Designing a minibinder against a PaaI family thioesterase

The target is a PaaI family thioesterase from Gammaproteobacteria.

Target sequence: MTQNNRNPVASLADPGCTVEMGFREVLGFEVEEWAKDWAVLSLQLNQSHLNRNGFVHGGVIMSLMDSACGLCGVYCALPGHVRRCLTVSMNTQFISPARDGSLRVEARMVSRGRRMFFAEARVFTGDVLVATGSGTLRYVGEGGDERGTPLQLES

Starting binder sequence: GITREQQRQLINAEMDVFGEPFGAPETAEQVRAQIEILLGKSPKAREFLRRAAAILPDNPDLAELAARN

The two are predicted to dock like this:
């Protein structure tokens, strides 16, 4: 591995490349809070998150909201169980630009059914509201059951 | 129970090691029970165990489990 500050994601063309690195590792966000109907993520900003004008890409902001909305709806209290969902739609209002420091996204459940749920998210930099959004998400498989399913490990 | 900071660290360790979160554990006993199940099924479980033991350094059952694996 050459010494540099690049994103650790390996090229799919490299020998020994794996696709196990998920979008979370690529984007670099951390989960700050996860509870029933609630999730908070943070992202320490770096150059890879910025557009050519030095502001955070709208896609980064949308990705944080999408991730937080999904996480808030798939909370499972049973250790080792998972719930999964897919985004159907995500509406976003970009309110103020962000450029450095960190982002914090907060998502909450608005309404939940057996097969789908609706969530809202807000993105902040410090005390400044950067964006708001709302999402419609669909549970996958047994994701609508709050007990989820055991994590399946294939190795 | 475990602290909120420890829970945060465990959730992120789940995401780092397994690629998805699968628990928001509230007790060290829940963490240990899950790890014991996973140790029979995946080499990734040993890496998660090492991280969990570091996050919960005062838990003797996790420390012993980590030493055995």
């Amino acid at each position: 591995m050459t010494q540099n500050n690049r994103n650790p994601v390996a090229s799919l063309a490299d020998p020994g490349c794996t696709v196990e690195m998920g979008f979370r590792e690529v984007l670099g966000f951390e989960v700050e809070e996860w509870a029933k109907d609630w999730a908070v993520l943070s992202l320490q900003l770096n150059q890879s998150h910025l557009n050519r004008n030095g502001f955070v890409h709208g896609g980064v902001i949308m990705s944080l909201m999408d991730s937080a909305c999904g996480l808030c709806g798939v909370y499972c209290a049973l250790p080792g169980h998972v719930r999964r969902c897919l985004t159907v739609s995500m509406n976003t209002q970009f309110i103020s630009p962000a450029r450095d420091g960190s982002l914090r996204v907060e998502a909450r459940m608005v309404s939940r059914g057996r097969r789908m749920f609706f969530a809202e998210a807000r993105v902040f930099t410090g005390d400044v509201l950067v964006a708001t959004g709302s999402g419609t998400l669909r549970y996958v498989g047994e994701g609508g059951d709050e007990r989820g399913t055991p994590l399946q490990l294939e190795s | 129970g475990i602290t909120r900071e420890q829970q945060r660290q465990l959730i992120n360790a789940e995401m780092d090691v397994f690629g998805e979160p699968f628990g928001a554990p509230e007790t060290a006993e829940q963490v240990r029970a899950q790890i014991e199940i996973l140790l029979g099924k995946s080499p990734k479980a040993r890496e998660f165990l090492r991280r969990a033991a570091a996050i919960l350094p005062d838990n003797p059952d996790l420390a012993e489990l980590a030493a055995r694996n």

Every structure and outcome described here is a computational prediction, not a measurement.

1. What happens when the starting binder, the initial reference, takes Arg4→Asn and Arg8→Asn in helix 1? The pair is predicted to weaken binding greatly. Arg4 has no lasting contact, but Arg8 forms a salt bridge with target Glu30 and lies against Glu32. The variant cannot be placed reliably, perhaps because neutral asparagine cannot pair with this acidic patch as arginine does.

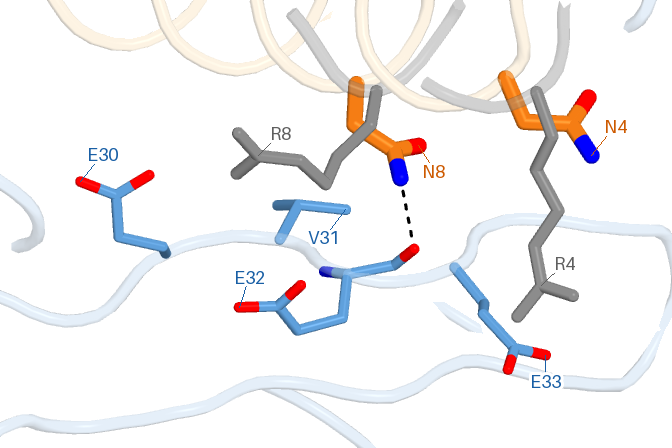
Arg8→Asn and Arg4→Asn near target Glu30, Glu32 and Glu33, with old side chains gray, new ones orange and target residues blue. The close-ups each come from a single predicted structure, whose polar contacts are dashed; the text counts only contacts that most of the models share.

2. How does the binder fare with Phe22→Tyr, in the loop after helix 1, and Lys41→Ala, in helix 2? It ranks better and becomes the reference. Tyr22 keeps phenylalanine's contacts with target Gly80 and Leu151, loses a backbone hydrogen bond to His81, and adds Val82 and Leu153. Position 41 only grazes the target either way. Binder Ala24 and Ile37 now meet target Trp34 and Gly80 respectively, while binder Phe18 leaves Leu151. Broader nonpolar contact may explain the gain, though neither mutation is tested alone.

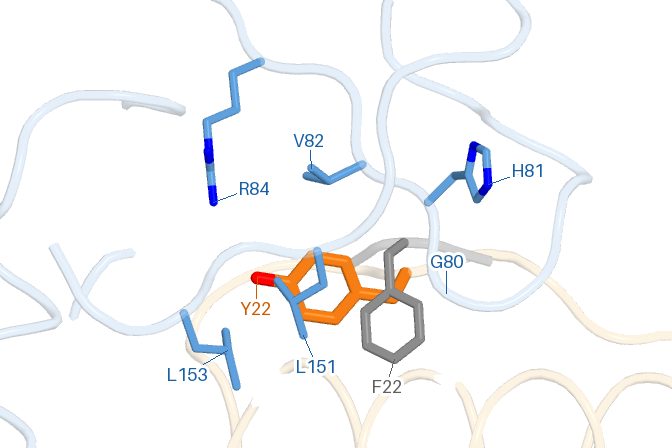
Phe22→Tyr among target Gly80, Val82, Leu151 and Leu153.

3. What do Gly19→Val in the loop and Lys44→Asp in helix 3 do? They are expected to reduce affinity sharply, and no dependable binding mode emerges. Gly19 has no stable contact and Lys44 merely brushes target Leu12, so the contacts do not explain the result.

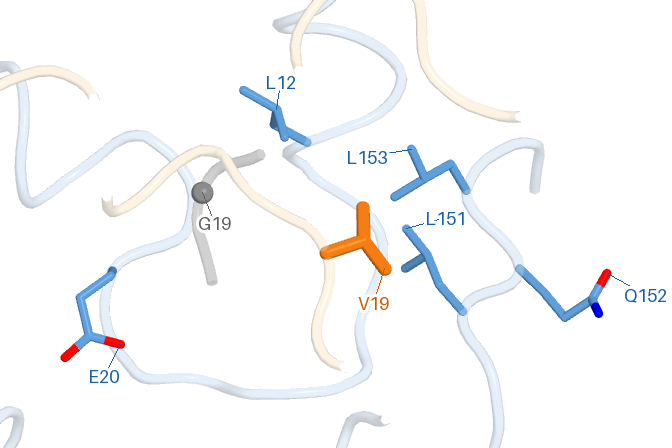
Gly19→Val overlaid on the reference pose, near target Leu151 and Leu153.

4. What about Gly19→Gln, with Pro43→Gln in helix 3? This variant ranks far worse and has no reliable placement. Pro43 hardly reaches target Glu154. Since both Gly19 replacements fare badly, the loop may need a backbone shape that glycine allows, but each comes with another mutation.

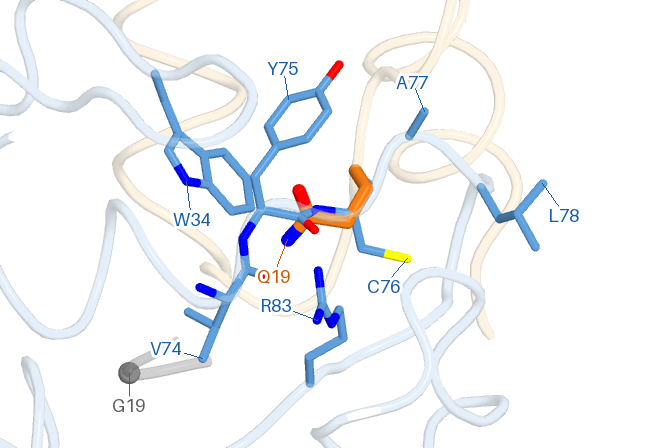
Gly19→Gln overlaid on the reference pose, near target Trp34, Tyr75 and Cys76.

5. What follows from Arg4→Asn, Met15→Leu and Phe18→Arg in helix 1, plus Glu20→Asp in the loop? The result is expected to be a much weaker binder. Locally, little looks amiss: Asn4 is free, Leu15 keeps target Arg24 and adds Val31, Arg18 reaches target Leu151, and Asp20 retains the salt bridge to target Arg84. Yet the binder shifts, parting Pro21 from target Leu71 and breaking Tyr22's backbone hydrogen bond to target Gly80. The disturbed loop may be the cost.

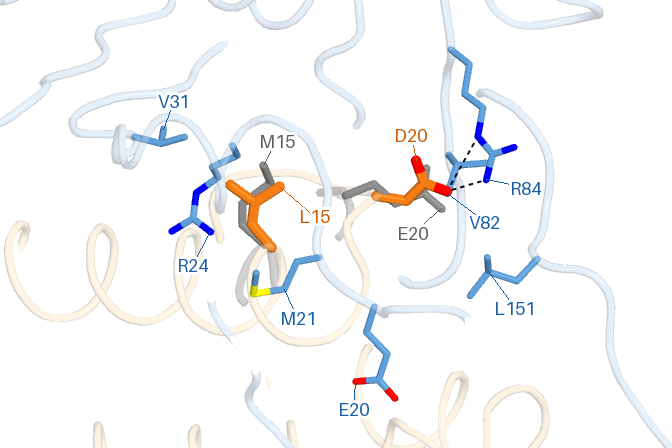
Met15→Leu and Glu20→Asp with target Arg24, Val31 and Arg84.

6. How do Arg4→Lys, Ile11→Val and Asn12→Lys in helix 1 combine with Ala24→Lys in the loop? Binding is predicted to weaken greatly, leaving the complex uncertain. In the reference, Ile11 rests on target Val31 and Trp34, Ala24 also meets Trp34, and Asn12 hydrogen-bonds to target Arg24 and the Val31 backbone. Valine may cover less of this surface, and lysine at 12 would bring a like charge toward Arg24.

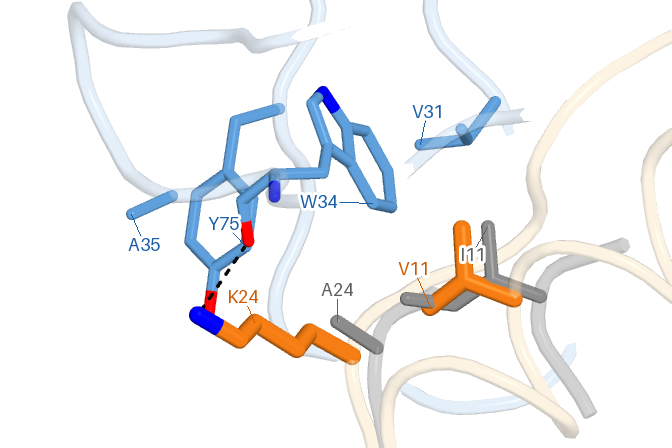
Ala24→Lys and Ile11→Val beside target Val31, Trp34 and Tyr75.

7. What comes of Asp16→Ser in helix 1, Gly19→Asp and Tyr22→Phe in the loop, and Leu38→Ala in helix 2? The design ranks far worse, with no trustworthy pose. Serine cannot keep Asp16's salt bridge to target Arg24, and alanine is probably too short for Leu38's contact with target Leu151. Phe22 binds the same region in the starting model, so these losses or the missing glycine seem likelier causes.

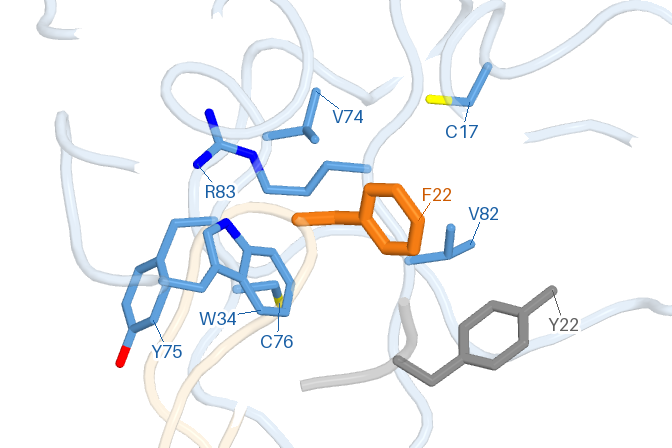
Tyr22→Phe overlaid on the reference pose, near target Trp34, Tyr75 and Val82.

8. What is the effect of Asn12→Val in helix 1 with Pro21→Met in the loop? A large drop in affinity is expected, and the binder's position becomes unclear. Valine's side chain cannot make Asn12's hydrogen bonds to target Arg24 and Val31. Pro21 sits against target Trp34 and Leu71, and its ring may also stiffen the loop. Either loss could matter.

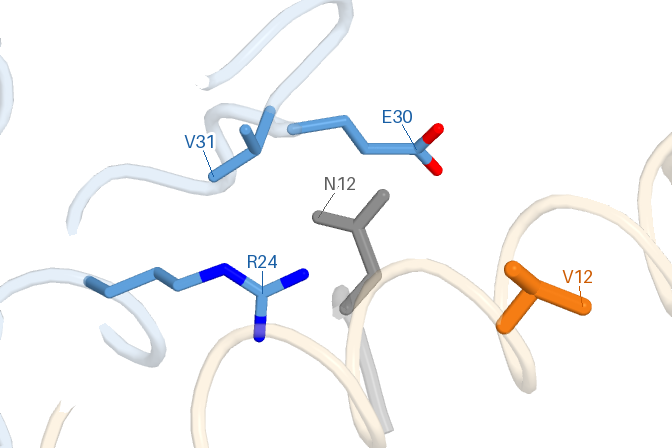
Asn12→Val overlaid on the reference pose, by target Arg24, Glu30 and Val31.

9. What does the loop mutation Glu20→Asp do alone? It is predicted to weaken binding greatly. The salt bridge to target Arg84 survives, but the binder moves, drawing Tyr22 off target Gly80 and Ala24 off target Trp34. Aspartate is one methylene shorter, so keeping the bridge may pull the loop out of place. This mutation could also suffice to explain trial 5.

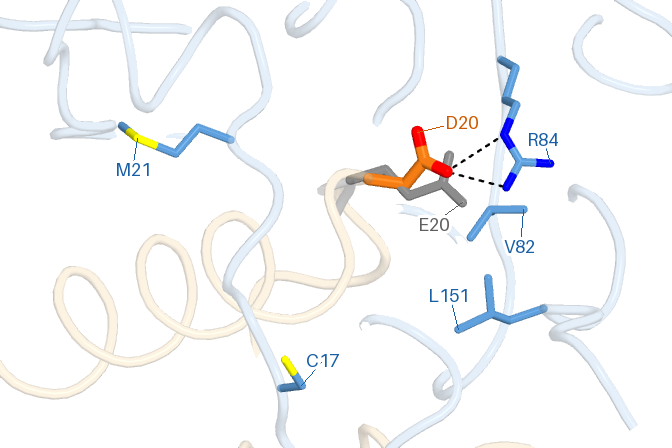
Glu20→Asp with target Val82, Arg84 and Leu151.

10. How does the binder respond to Arg8→Trp and Asp16→Thr in helix 1, Glu20→Tyr in the loop and Leu38→Gly in helix 2? It ranks far worse and finds no convincing position. The mutations remove the charges that pair with target Glu30, Glu32, Arg24 and Arg84, along with the side chain touching Leu151. Aromatic bulk apparently does not compensate.

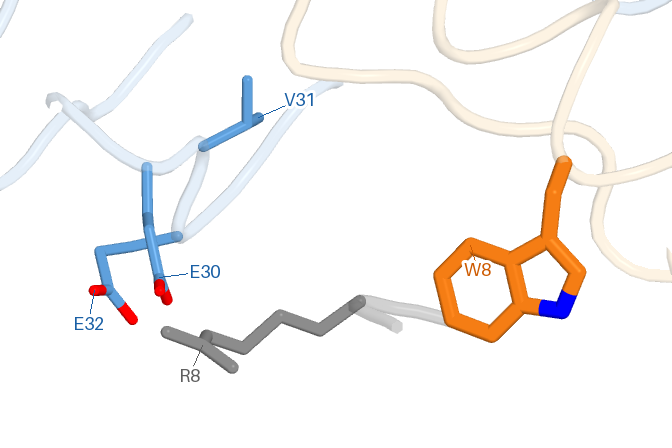
Arg8→Trp overlaid on the reference pose, by target Glu30, Val31 and Glu32.

11. What does Gly23→Ser do in the loop? It is expected to enhance affinity, and the variant becomes the reference. Serine only skims target Trp34, as glycine does, so the benefit is probably indirect. The binder settles differently: Met15 gains target Val31, Gln34 hydrogen-bonds to the backbone of target Gly80, and Ile37 gains target Pro79. These appear to outweigh Tyr22's lost contacts with Gly80.

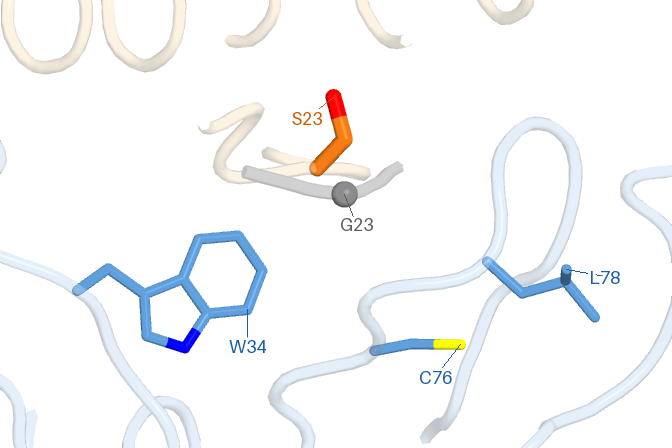
Gly23→Ser near target Trp34, Cys76 and Leu78.

12. Where do Gln7→Arg in helix 1 and Gln34→Ile in helix 2 leave the design? It is expected to be a weaker binder. Arg7 turns a faint contact with target Trp34 into a hydrogen bond to its backbone. Ile34, however, trades the hydrogen bond to target Gly80 for contact with Pro79, and binder Tyr22 and Ala41 both leave target Leu153. The losses seem to exceed the gains.

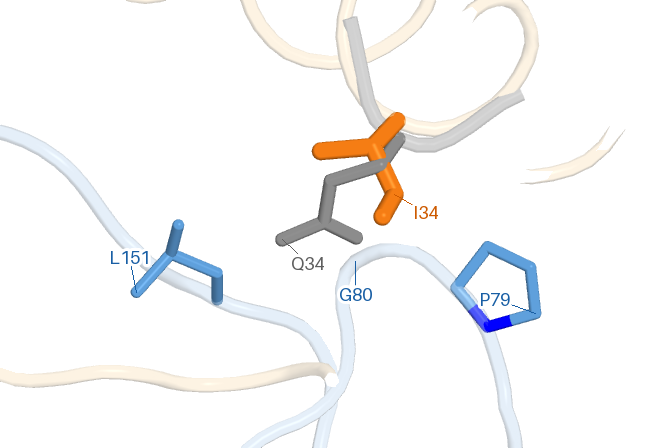
Gln34→Ile beside target Pro79, Gly80 and Leu151.

13. What if helix 2 takes Gln34→Leu, Leu39→Arg and Ala41→Val, with Asn69→Gln at the C-terminus? Binding is predicted to be much weaker. Leu34 cannot keep the hydrogen bond to target Gly80, and in the shifted complex Val41 scarcely reaches target Leu153. Binder Ala24 and Ala33 also lose target Tyr75 and Pro79 respectively. Positions 39 and 69 have no lasting contact before or after, making position 34 a plausible cause.

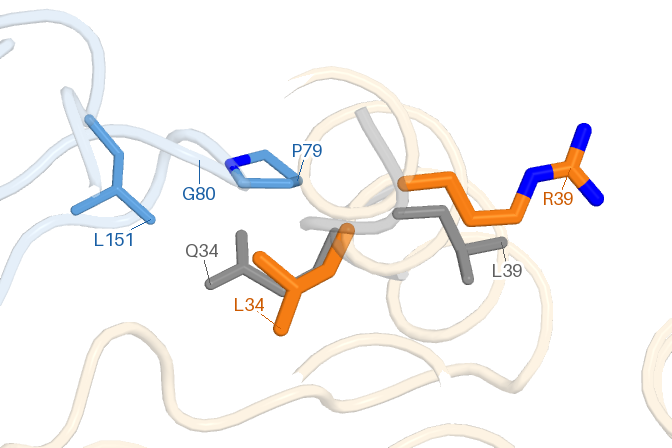
Gln34→Leu and Leu39→Arg with target Pro79, Gly80 and Leu151.

14. How do Ala33→Gly and Gln34→Leu in helix 2 compare with the reference? They rank far worse. Glycine lacks the methyl group that touches target Pro79 and may loosen the helix, while leucine again forfeits the bond to target Gly80. Every nonpolar replacement of Gln34 so far accompanies a decline, suggesting that its amide matters, although none is isolated.

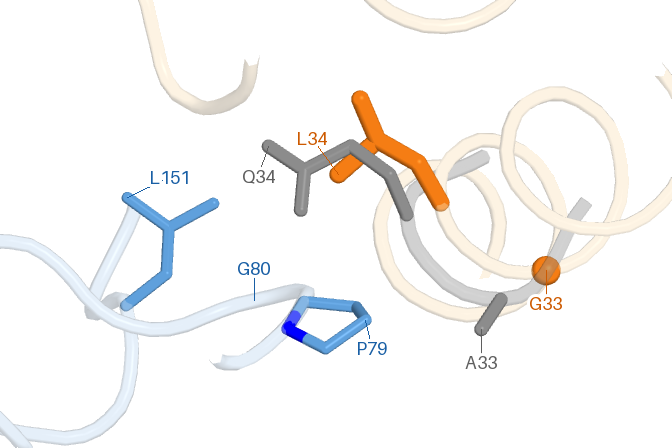
Gln34→Leu and Ala33→Gly near target Pro79 and Gly80.

15. What results from Arg8→Tyr in helix 1 and Ala24→Leu in the loop? Affinity is expected to fall steeply, with no well-defined complex. Tyrosine gives up Arg8's salt bridge to target Glu30, and leucine may be too large where Ala24 nestles against target Trp34 and Tyr75.

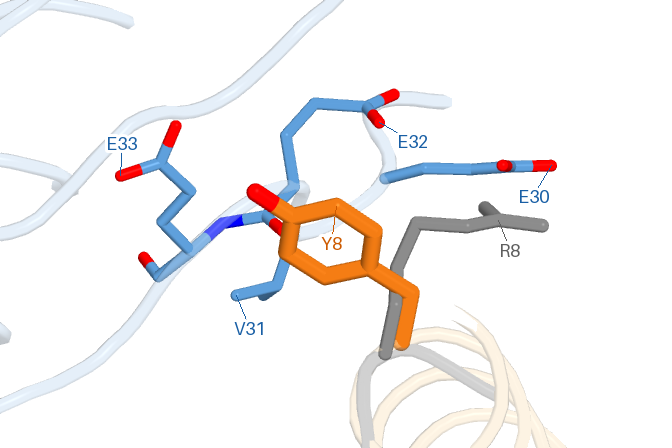
Arg8→Tyr overlaid on the reference pose, by target Glu30 and Glu32.

16. What about Ala28→Pro and Ala41→Val in helix 2, Asp61→Glu in helix 4 and the terminal Asn69→Gln? Together they are predicted to strengthen binding, and all four pass into the reference. Val41 lies against target Leu153, as alanine does, and the others have no regular contact. The contacts therefore do not explain the gain, though valine may fit more snugly. Since Val41 and Gln69 also appear in trial 13, they are less likely to have caused that decline.

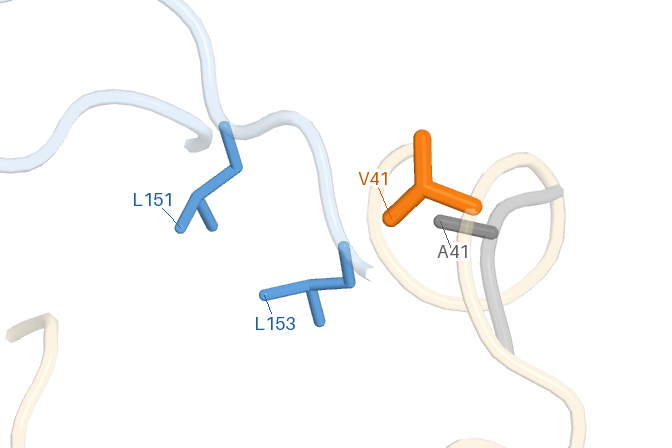
Ala41→Val beside target Leu151 and Leu153.

17. How does Pro25→Phe in the loop fare? It ranks worse. Neither residue engages the target consistently, and the variant even gains a salt bridge from Arg8 to target Glu32 and a hydrogen bond from Glu26 to target Tyr75. The contacts offer no explanation, but proline's rigidity may support the loop.

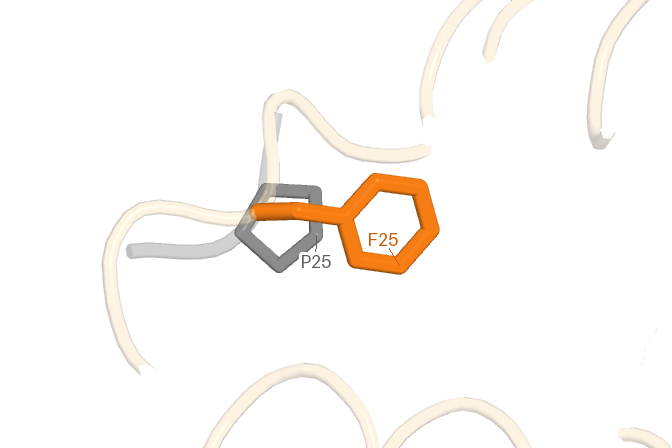
Pro25→Phe, with no target residue near enough to draw.

18. What happens with Arg8→Tyr in helix 1, Glu20→Lys and Tyr22→Asn in the loop, and Leu38→Ser in helix 2? The variant is expected to be a far weaker binder and cannot be positioned with confidence. The bridge to target Glu30 goes, and lysine reverses the charge facing target Arg84. Asparagine is also unlikely to cover target Val82, Leu151 and Leu153 as Tyr22 does. Leu38 has only marginal contacts to lose.

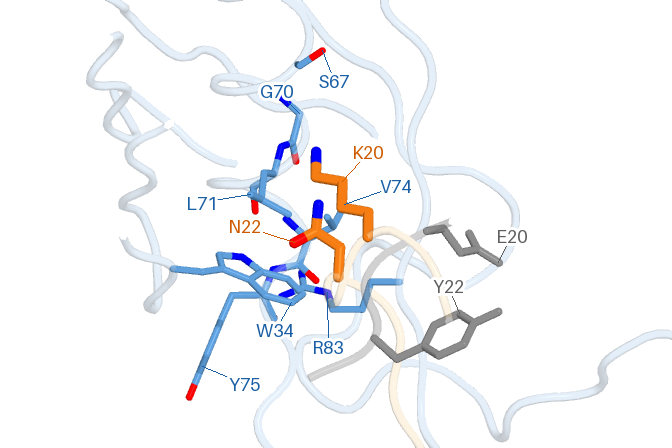
Tyr22→Asn and Glu20→Lys overlaid on the reference pose, near target Trp34, Leu71 and Tyr75.

19. What do Met15→Leu in helix 1, Ser23→Ala in the loop, Gln34→Leu in helix 2 and Glu61→Asp in helix 4 do? They are predicted to weaken binding greatly, and no reliable arrangement appears. Flexible Met15 spans target Arg24, Phe29 and Val31, which branched leucine may fit less well. The variant also drops the favorable Ser23 and the amide that bonds to target Gly80, so no single cause can be assigned.

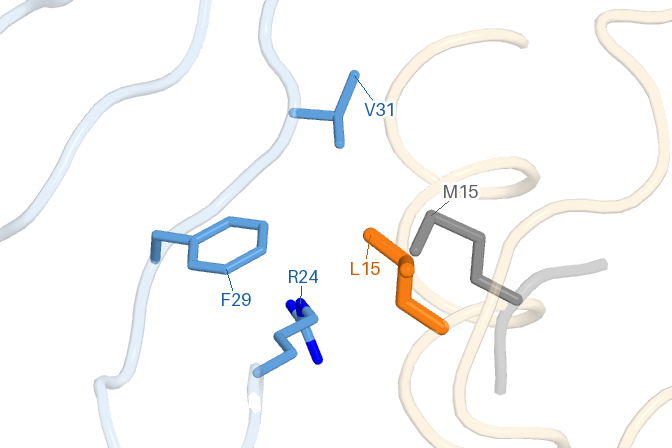
Met15→Leu with target Arg24, Phe29 and Val31.

The best design is the reference from trial 16. It carries Phe22→Tyr, Gly23→Ser, Ala28→Pro, Lys41→Val (by way of alanine), Asp61→Glu and Asn69→Gln. It ranks far better than the start, and its interface is predicted with confidence.

Final binder sequence: GITREQQRQLINAEMDVFGEPYSAPETPEQVRAQIEILLGVSPKAREFLRRAAAILPDNPELAELAARQ

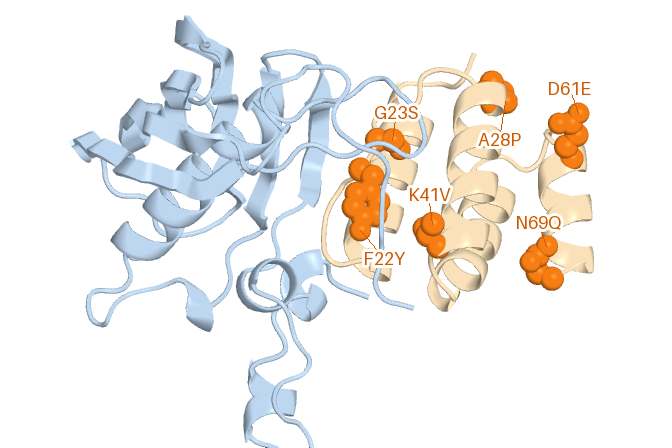
The final complex, with the target pale blue, the binder pale orange and side chains that differ from the start as orange spheres.

In helix 1, the predictions favor complementary charges, with Arg8 facing target Glu30 and Asp16 facing target Arg24. Between them, Asn12 supplies hydrogen bonds, while nonpolar Ile11 and Met15 cover the surface around target Val31. In the loop, they favor glutamate's full reach from position 20 to target Arg84, compact Pro21 and Ala24 against target Trp34, serine at 23, and aromatic Tyr22 across target Val82, Leu151 and Leu153. In helix 2, they favor a hydrogen-bonding Gln34 at target Gly80, nonpolar Ala33 and Ile37 at target Pro79, and a small nonpolar residue at 41 by target Leu153.

The clearest things to avoid are shortening binder Glu20 and exchanging Pro25 for phenylalanine, since each ranks worse alone. Combined mutations also argue, less directly, against replacing Gly19 or Asn12, removing the paired charges, enlarging Ala24 or making position 34 nonpolar.